Interface edits in a minibinder against TBCC domain-containing protein 1

The binder covers a surface of strands, adjoining loops and a short helical stretch on TBCC domain-containing protein 1 from Pleocyemata. The target sequence used here may represent a single domain of that protein, and the binder is a 63-residue minibinder. All structures and binding outcomes are computational estimates, and none has been measured.

Target sequence: MYICELVDGLTAHMGDDTAPCDLKIRRCSKSNIYILQPIRNAVIHKCHDTRIVLGPVSGRIRLSECRNTTLVCAARSVVIADCRGLIVHTLTPQRPILVGGRTQGVTLAPLNIHYPRLKHHMAKAQLQSHINMWNRPLHLECGRIREVRFQLPS

Starting binder sequence: MSDEEFWREMVSEQLRQAIAAAPPADRRELEREKRRGPEIEREVELAPGVTVRFARFPFAQRV

Backbone model:
């Protein structure tokens, strides 16, 4: 599935339960995107001022070069590269990976979504609700690892 | 288990894990929020019978 150059819009897709599909979202702005179905791998690139709400990702979701954007998604692996002003609500069994010295102003929070068939889609993606590493990000910067501290929202 | 019961358990599990991982200074506030239970922050109806709900969490991690 490919969503490209949506501006000041809303798109919503409600899933087929057969097989997770790959998803690409590129150069969307000022938009709301709902893809409520199982997903295999997802790439979100060069989006700004956009809200993105996805069904469970059985593989990896990668956000790159996004700004002022919100993602709500369960995923096996989350990678964030060169993003600014990003809010991510996730449920992920692996430590979120933040890459690049230009990445800043990223907020991580637990998955907070409910929609019909969420339970079924989580099972299809083989994601368990009791394992979440949202608060244990790994920051990769020129071969250095930095510990990120838990904090309450202001 | 209904979809709503699944969601409620998922949110409760996130709160339990956040409290267990929190520095001691933050735990008292998180325990108060756990006692309050999940609150709906936002609700969006995409189609008849298709409603997306977002729970309010009193915690996040800024990087």
């Amino acid at each position: 599935m490919y969503i490209c150059e949506l501006v000041d819009g809303l798109t919503a897709h409600m899933g087929d339960d057969t097989a997770p599909c790959d998803l690409k979202i590129r150069r969307c702005s000022k938009s709301n995107i709902y893809i409520l179905q199982p997903i295999r791998n997802a790439v979100i690139h060069k989006c700004h001022d956009t809200r993105i709400v996805l069904g469970p990702v059985s593989g990896r979701i990668r956000l790159s070069e996004c700004r002022n954007t919100t993602l709500v998604c369960a995923a096996r692996s989350v990678v964030i590269a060169d993003c600014r002003g990003l809010i991510v609500h996730t449920l992920t069994p692996q430590r979120p990976i933040l890459v690049g010295g230009r990445t800043q102003g990223v907020t991580l929070a637990p998955l907070n979504i409910h929609y019909p068939r969420l339970k079924h889609h989580m099972a299809k993606a083989q994601l368990q609700s009791h394992i979440n590493m949202w608060n244990r990000p790994l920051h990769l910067e020129c071969g250095r690892i930095r510990e990120v501290r838990f904090q309450l929202p202001s | 288990m209904s979809d709503e019961e699944f969601w409620r358990e998922m949110v409760s599990e996130q709160l339990r894990q956040a409290i267990a991982a929190a520095p001691p200074a933050d735990r008292r506030e998180l325990e108060r929020e756990k006692r309050r239970g999940p609150e709906i922050e936002r609700e969006v109806e995409l189609a008849p019978g298709v409603t997306v709900r977002f729970a309010r969490f009193p915690f996040a991690q800024r990087v």

In the starting model, the binder's first helix lays Phe6 against target Leu118, Lys119 and Met122, and Met10 against target Leu91, Leu111 and Ser129. Its first strand brings Leu46 to target Ala12 and Tyr34. Its second strand pairs with the target backbone at Asn112 and His114, and its third at Val106 and Leu108. Between these last two strands, a loop rests Phe57 and Phe59 on target Pro110. Each variant is built on the incumbent, the best design so far, and compared with it. All edits are to the binder.

In terms of binding the target, L46W+A55G+P58E is predicted to make the binder far inferior to the incumbent. The variant cannot be placed reliably on the target, so its contacts are unknown. Tryptophan may be too bulky for the place Leu46 holds beside target Ala12 and Tyr34, and glycine may loosen the strand where Ala55 pairs with target Asn112. Pro58 has no consistent contact but could shape the binder's loop. No single edit can be blamed.

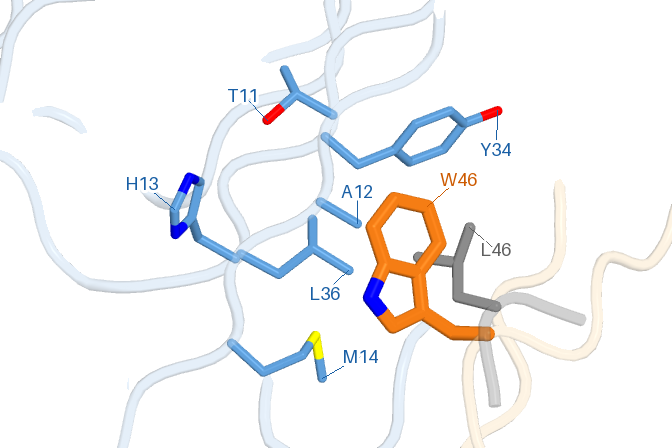
L46W near target Ala12, Met14, Tyr34 and Leu36, with the old side chain in gray, the new one in orange and target residues in blue. Dashes in these pictures mark polar contacts in a single prediction; the description keeps to bonds found in a majority of the models.

With F6H+L30V+V63I, binding is expected to decrease relative to the incumbent. His6 keeps target Lys119 but gives up Leu118 and Met122, as might be expected of a smaller, more polar ring. Val30 in the second helix reaches target Leu152, and the terminal Ile63 adds a backbone hydrogen bond to target Gly105. Meanwhile, binder Phe59 leaves target Pro110 and Trp134. The lost aromatic packing may outweigh the additions.

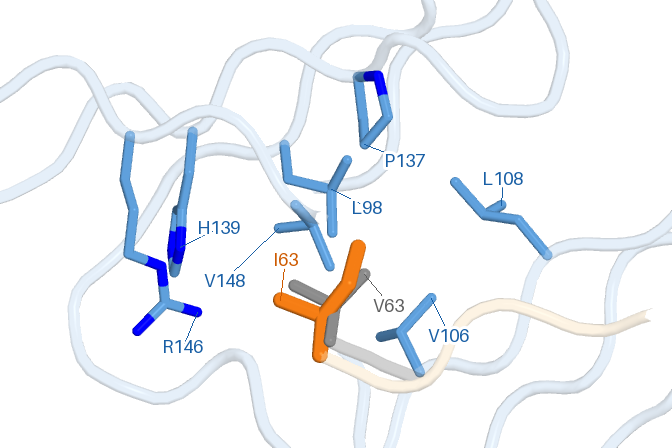
V63I among target Leu98, Val106, Leu108, Pro137 and Val148.

The predicted affinity of E4L+E13D+R53K shows no real departure from the incumbent. Leu4 and Lys53 both settle against target His114, and position 53 keeps its backbone pairing with that residue. The shorter Asp13 only grazes target His130, on which the glutamate rested, and binder Phe6 loses target Leu118. These gains and losses either cancel or matter little.

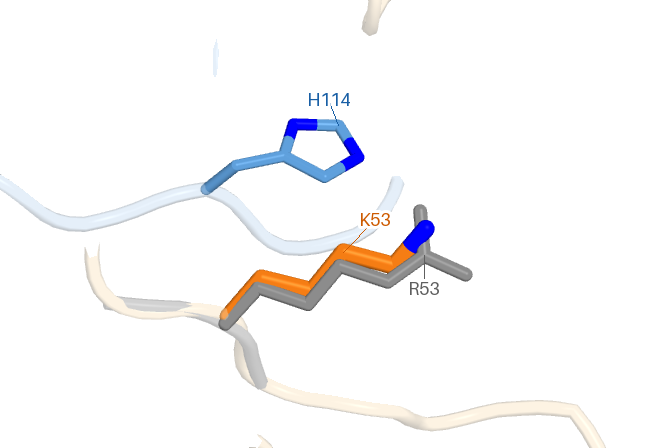
R53K beside target His114.

With D26Q+G49A+T51W in place, the target is modelled as engaged about as well as by the incumbent. Trp51 in the second strand lies across target His114, Tyr115 and Pro116, which threonine only skims. Ala49 remains at the fringe of target Pro116, and position 26 still has no lasting contact. Covering more of this target loop brings no evident benefit in this combination.

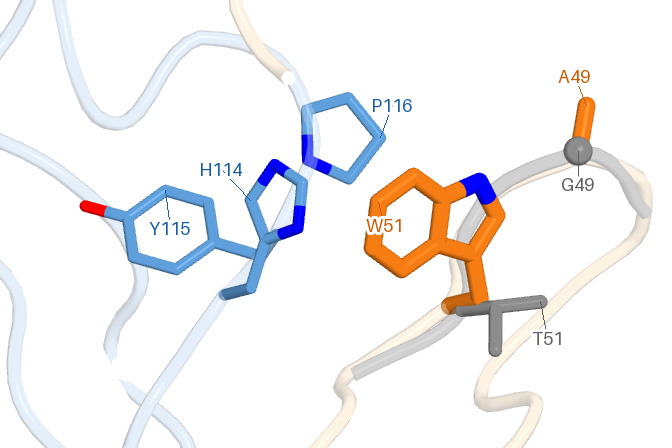
T51W and G49A near target His114, Tyr115 and Pro116.

In predicted binding, F6M+R62N leaves the binder inferior to the incumbent. Met6 retains target Leu118 and Lys119 but not Met122, and nearby binder Met10 loses target Leu111. In the third strand, Asn62 gains a hydrogen bond to target Thr107. A flexible methionine may fill the space beside the target helix less well than a flat ring, although the two edits are not separated.

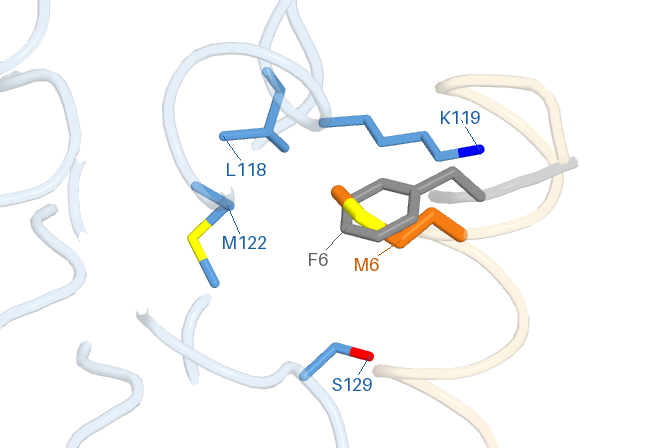
F6M with target Leu118, Lys119, Met122 and Ser129.

For W7P+F59A+R62T, binding is expected to fall below that of the incumbent. Pro7 still meets target His114, but lacks the tryptophan's hydrogen bond to the backbone of target Ile113 and may distort the first helix. Ala59 scarcely reaches target Pro110 and Trp134, which the phenylalanine covers. Thr62 touches target Gly105 and hydrogen-bonds to Thr107, apparently without making up the difference.

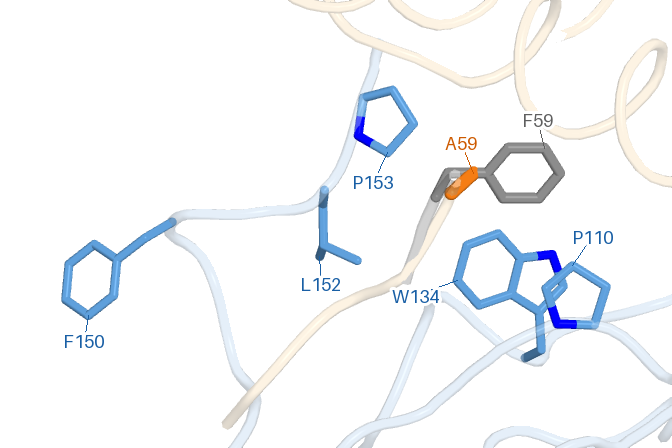
F59A near target Pro110, Trp134, Phe150 and Pro153.

The computed affinity of E13D+R53P+F54L shows a steep decline from the incumbent. No dependable bound arrangement emerges. Proline has no amide hydrogen and fits poorly within a paired strand, so it plausibly disrupts the pairing of position 53 with target His114. Leu54 removes a ring that sits among target Val53, Val72, Asn112 and Ile113. Since E13D appeared earlier in a neutral variant, the strand edits are the likelier causes.

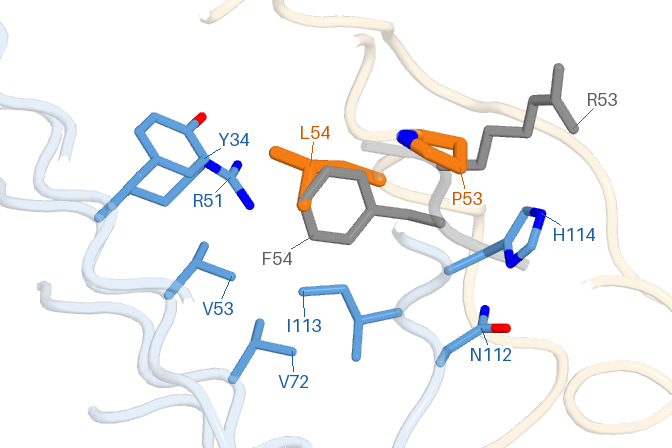
F54L and R53P with target Val53, Val72, Asn112, Ile113 and His114.

With F6D+V52I+P58K in place, the target is predicted to be engaged worse than by the incumbent. Asp6 forms a salt bridge with target Lys119 but abandons Leu118 and Met122, while binder Met1 and Asp3 lose their hydrogen bonds to the same region. Ile52 adds target Leu36 to the valine's contacts, and Lys58 finds no stable partner. Charge pairing at position 6 seems a poor substitute for a ring.

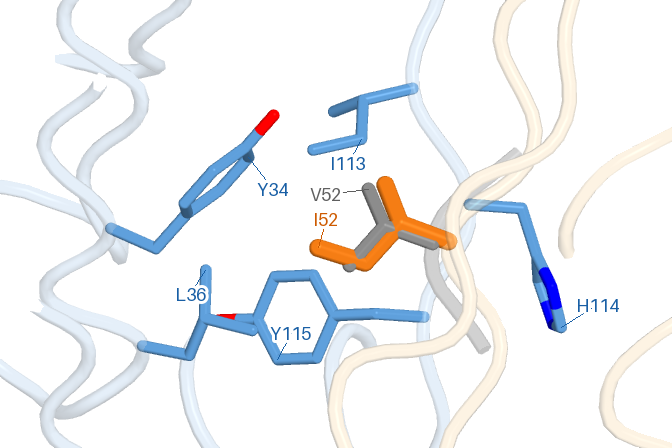
V52I beside target Tyr34, Leu36 and Ile113.

W7T+M10Y+Q17H is expected to make the binder inferior to the incumbent. All three edits lie in the first helix. Tyr10 keeps target Leu91 and Leu111 and hydrogen-bonds to the latter's backbone. However, Thr7 loses the bond to target Ile113 and hardly meets His114, and His17 loses the bond to the backbone of target His130. Binder Phe54 and Ala55 also stop packing against target Asn112, suggesting that the disturbance spreads to the strand.

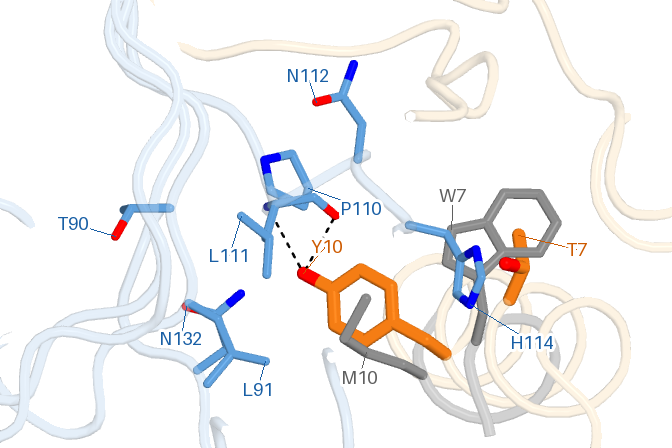
M10Y and W7T near target Leu91, Leu111, Asn112 and His114.

With R42E+R53K+A55V, binding is expected to increase relative to the incumbent. In the first strand, Arg42 places a positive charge close to target Arg51, and Glu42 turns that repulsion into a salt bridge. Binder Phe54 now also leans on that arginine and leaves target Val72. Lys53 and Val55 preserve the backbone pairing with target His114 and Asn112. The charge reversal is the most plausible contributor, since R53K appeared in a neutral variant, but valine's preference for strands may also help. All three edits are carried forward.

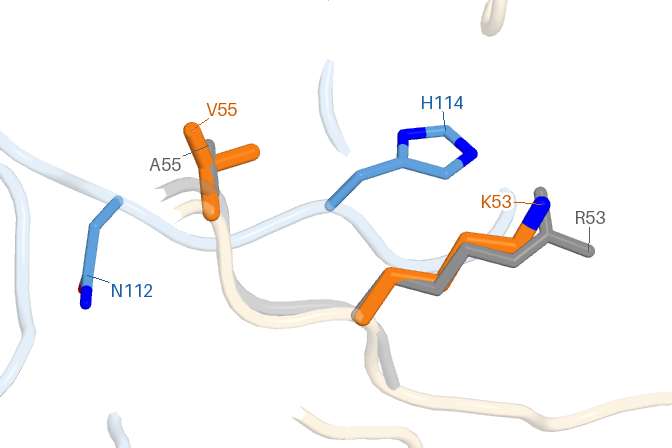
R53K and A55V alongside target Asn112 and His114.

The predicted affinity of E4D+F6Y+R62Q is about level with the new incumbent. Tyr6 retains target Lys119 and Met122, whereas histidine, methionine and aspartate at this position each lost Met122 in variants that fared worse. This pattern supports a preference for a six-membered aromatic ring. Asp4 gains a hydrogen bond to target His114 and Gln62 meets target Thr107, while binder Met10 loses target Leu111. The edits are not retained.

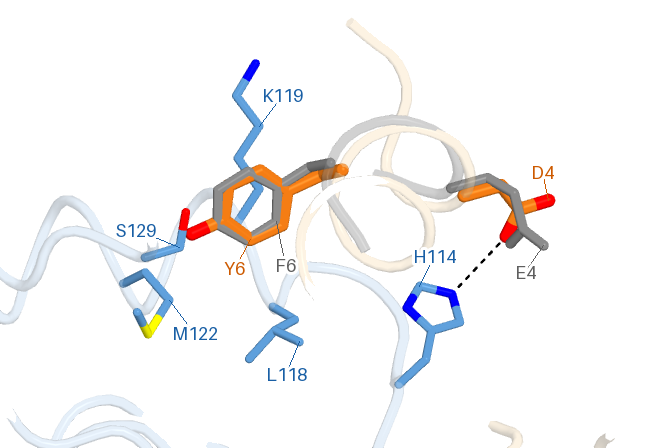
F6Y and E4D with target His114, Lys119, Met122 and Ser129.

With T51M+V52Q+Q61Y in place, modelled engagement of the target is far worse than for the incumbent. Gln52 keeps target Ile113 but loses Tyr34, placing a polar amide in a largely hydrophobic patch, and binder Leu46 parts from target Ala12. Tyr61 maintains backbone pairing with target Leu108 while its side chain moves from target Asn135 to Trp134. Met51 stays peripheral. Either the disturbed patch or the bulkier residue in the third strand could account for the drop.

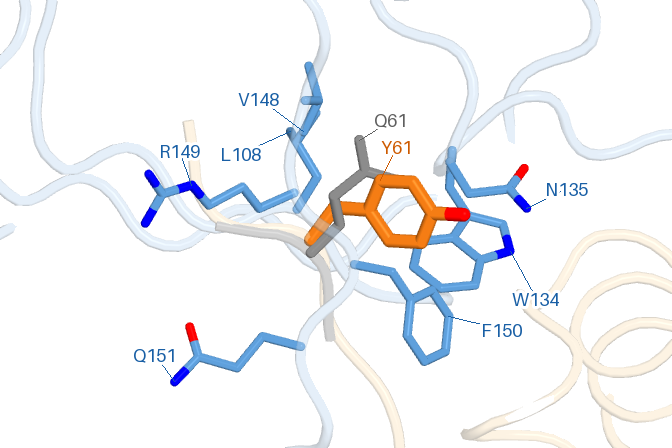
Q61Y near target Leu108, Trp134, Asn135 and Phe150.

In terms of binding, E4I+L46Y+Q61N is predicted to be far inferior to the incumbent. Tyr46 keeps target Ala12 and reaches Met14 and Leu36, but both it and binder Val52 lose target Tyr34. Asn61 stays paired with target Leu108, bonds to the backbone of Asn135 and touches Phe150. Ile4 meets target His114, while binder Gln17 loses its bond to target His130. As in the preceding variant, reduced packing on target Tyr34 accompanies a large decline, though both variants also alter binder Gln61.

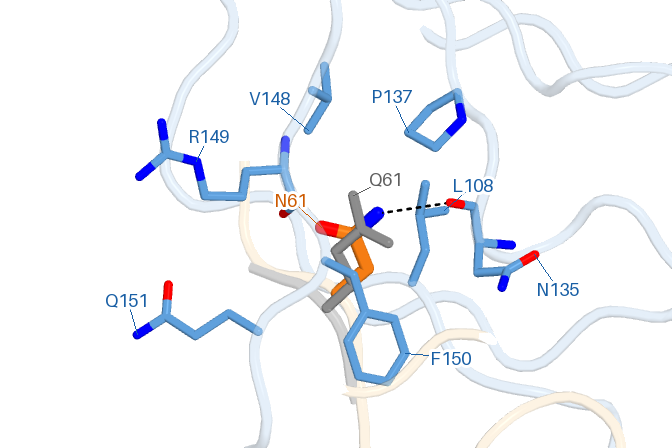
Q61N with target Leu108, Asn135, Arg149 and Phe150.

For W7F+S12R+E33A, binding is expected to rise above that of the incumbent. Phe7 gives up the hydrogen bond to target Ile113 and instead rests against Ile113 and His114. Taken with the proline and threonine variants, this suggests that aromatic bulk matters more here than the bond. Arg12 and Ala33 make no persistent target contact and could act through the binder's helices, so credit remains shared. The three edits pass into the incumbent.

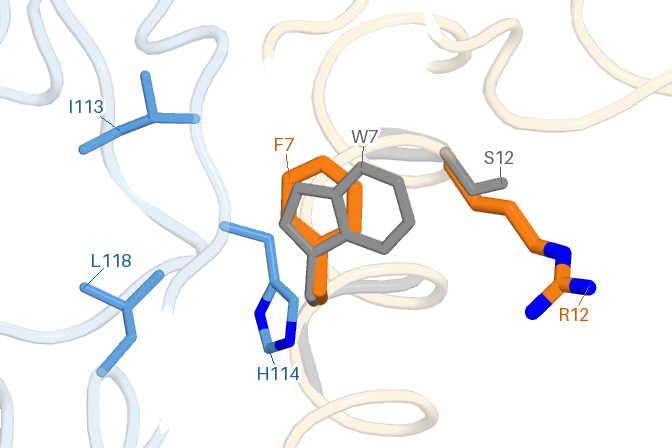
W7F and S12R with target Ile113, His114 and Leu118.

The computed affinity of L15Y+A25E is an improvement over the incumbent. Neither position, in the first and second helices respectively, has a consistent target contact before or after editing. Binder Val55 gains packing against target Asn112, but the contacts do not otherwise explain the result. Both edits are kept.

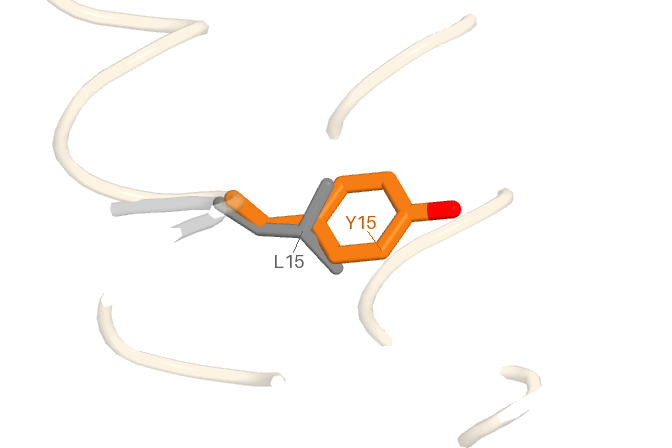
L15Y, with no target residue close enough to be drawn.

With L46I+T51V+F59N in place, the target is predicted to be engaged far worse than by the incumbent. Ile46 retains target Ala12 and Tyr34 and adds Leu36, although binder Ala47 loses target Met14. Val51 remains marginal. Asn59 keeps target Trp134 but loses Pro110, and binder Gln14 loses both its packing and its hydrogen bond with target Asn132. Removal of the loop's ring is a plausible cause, consistent with the F59A variant, but an effect of isoleucine's different branching cannot be excluded.

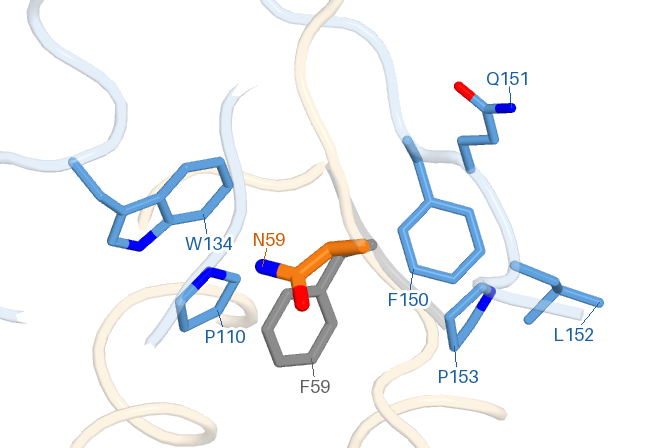
F59N near target Pro110, Trp134, Phe150 and Pro153.

Q14W+A60M is expected to leave the binder inferior to the incumbent. Trp14 keeps target Pro110 and Asn132 and reaches Leu91, but lacks the glutamine's hydrogen bond to Asn132. Binder Met10 loses target Leu91 and Leu111, and binder Glu13 loses target His130, as though the large ring crowds its helical neighbours away. In the loop, Met60 adds target Thr107 to the existing contact with Pro153, apparently too little to compensate.

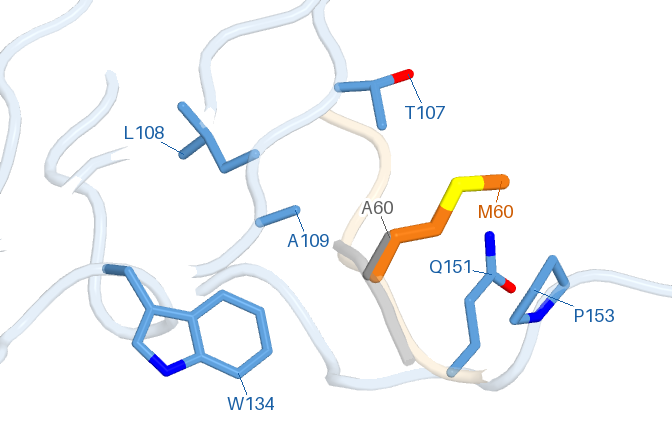
A60M beside target Thr107, Trp134 and Pro153.

The best design overall carries W7F+S12R+L15Y+A25E+E33A+R42E+R53K+A55V. It is predicted to bind far better than the starting design, and its interface is modelled with confidence.

Final binder sequence: MSDEEFFREMVREQYRQAIAAAPPEDRRELERAKRRGPEIEEEVELAPGVTVKFVRFPFAQRV

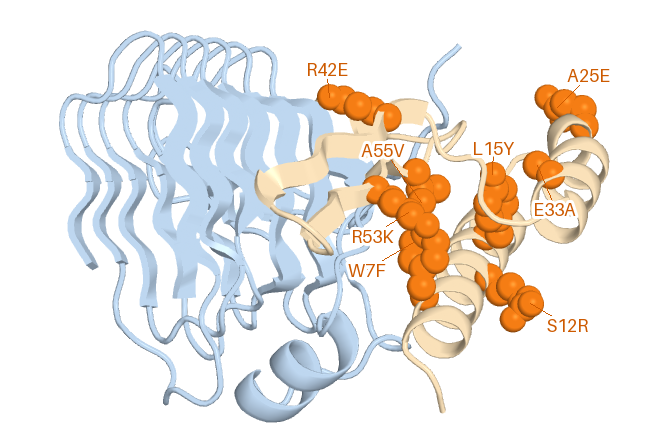
The final complex, with the target in pale blue, the binder in pale orange and side chains that differ from the start as orange spheres.

The predictions favor a binder that pairs its strands with the target backbone, through positions 53 and 55 at target His114 and Asn112, and positions 61 and 63 at target Leu108 and Val106. Around this pairing, they favor leucine at 46 and valine at 52 against target Tyr34, phenylalanine at 54 against target Val53 and Ile113, and an acidic residue at 42 facing target Arg51. In the first helix, the preferred pattern is phenylalanine or tyrosine at 6 reaching target Met122, an aromatic ring at 7 beside target His114, methionine at 10 on target Leu91 and Leu111, and glutamine at 14 bonded to target Asn132. The better designs also keep binder Phe59 over target Pro110 and Trp134, along with binder Gln61.

Because the edits come in groups, these preferences are inferences. With that limit, the predictions argue against proline or glycine in the paired strand, a polar residue at 52, large rings at 14, 46 or 61, and loss of the rings at 6, 7, 54 or 59. Extra contacts from binder positions 4, 51 and 62 bring no evident predicted gain, so the models favor preserving the backbone pairing and central hydrophobic packing while matching the charge of target Arg51.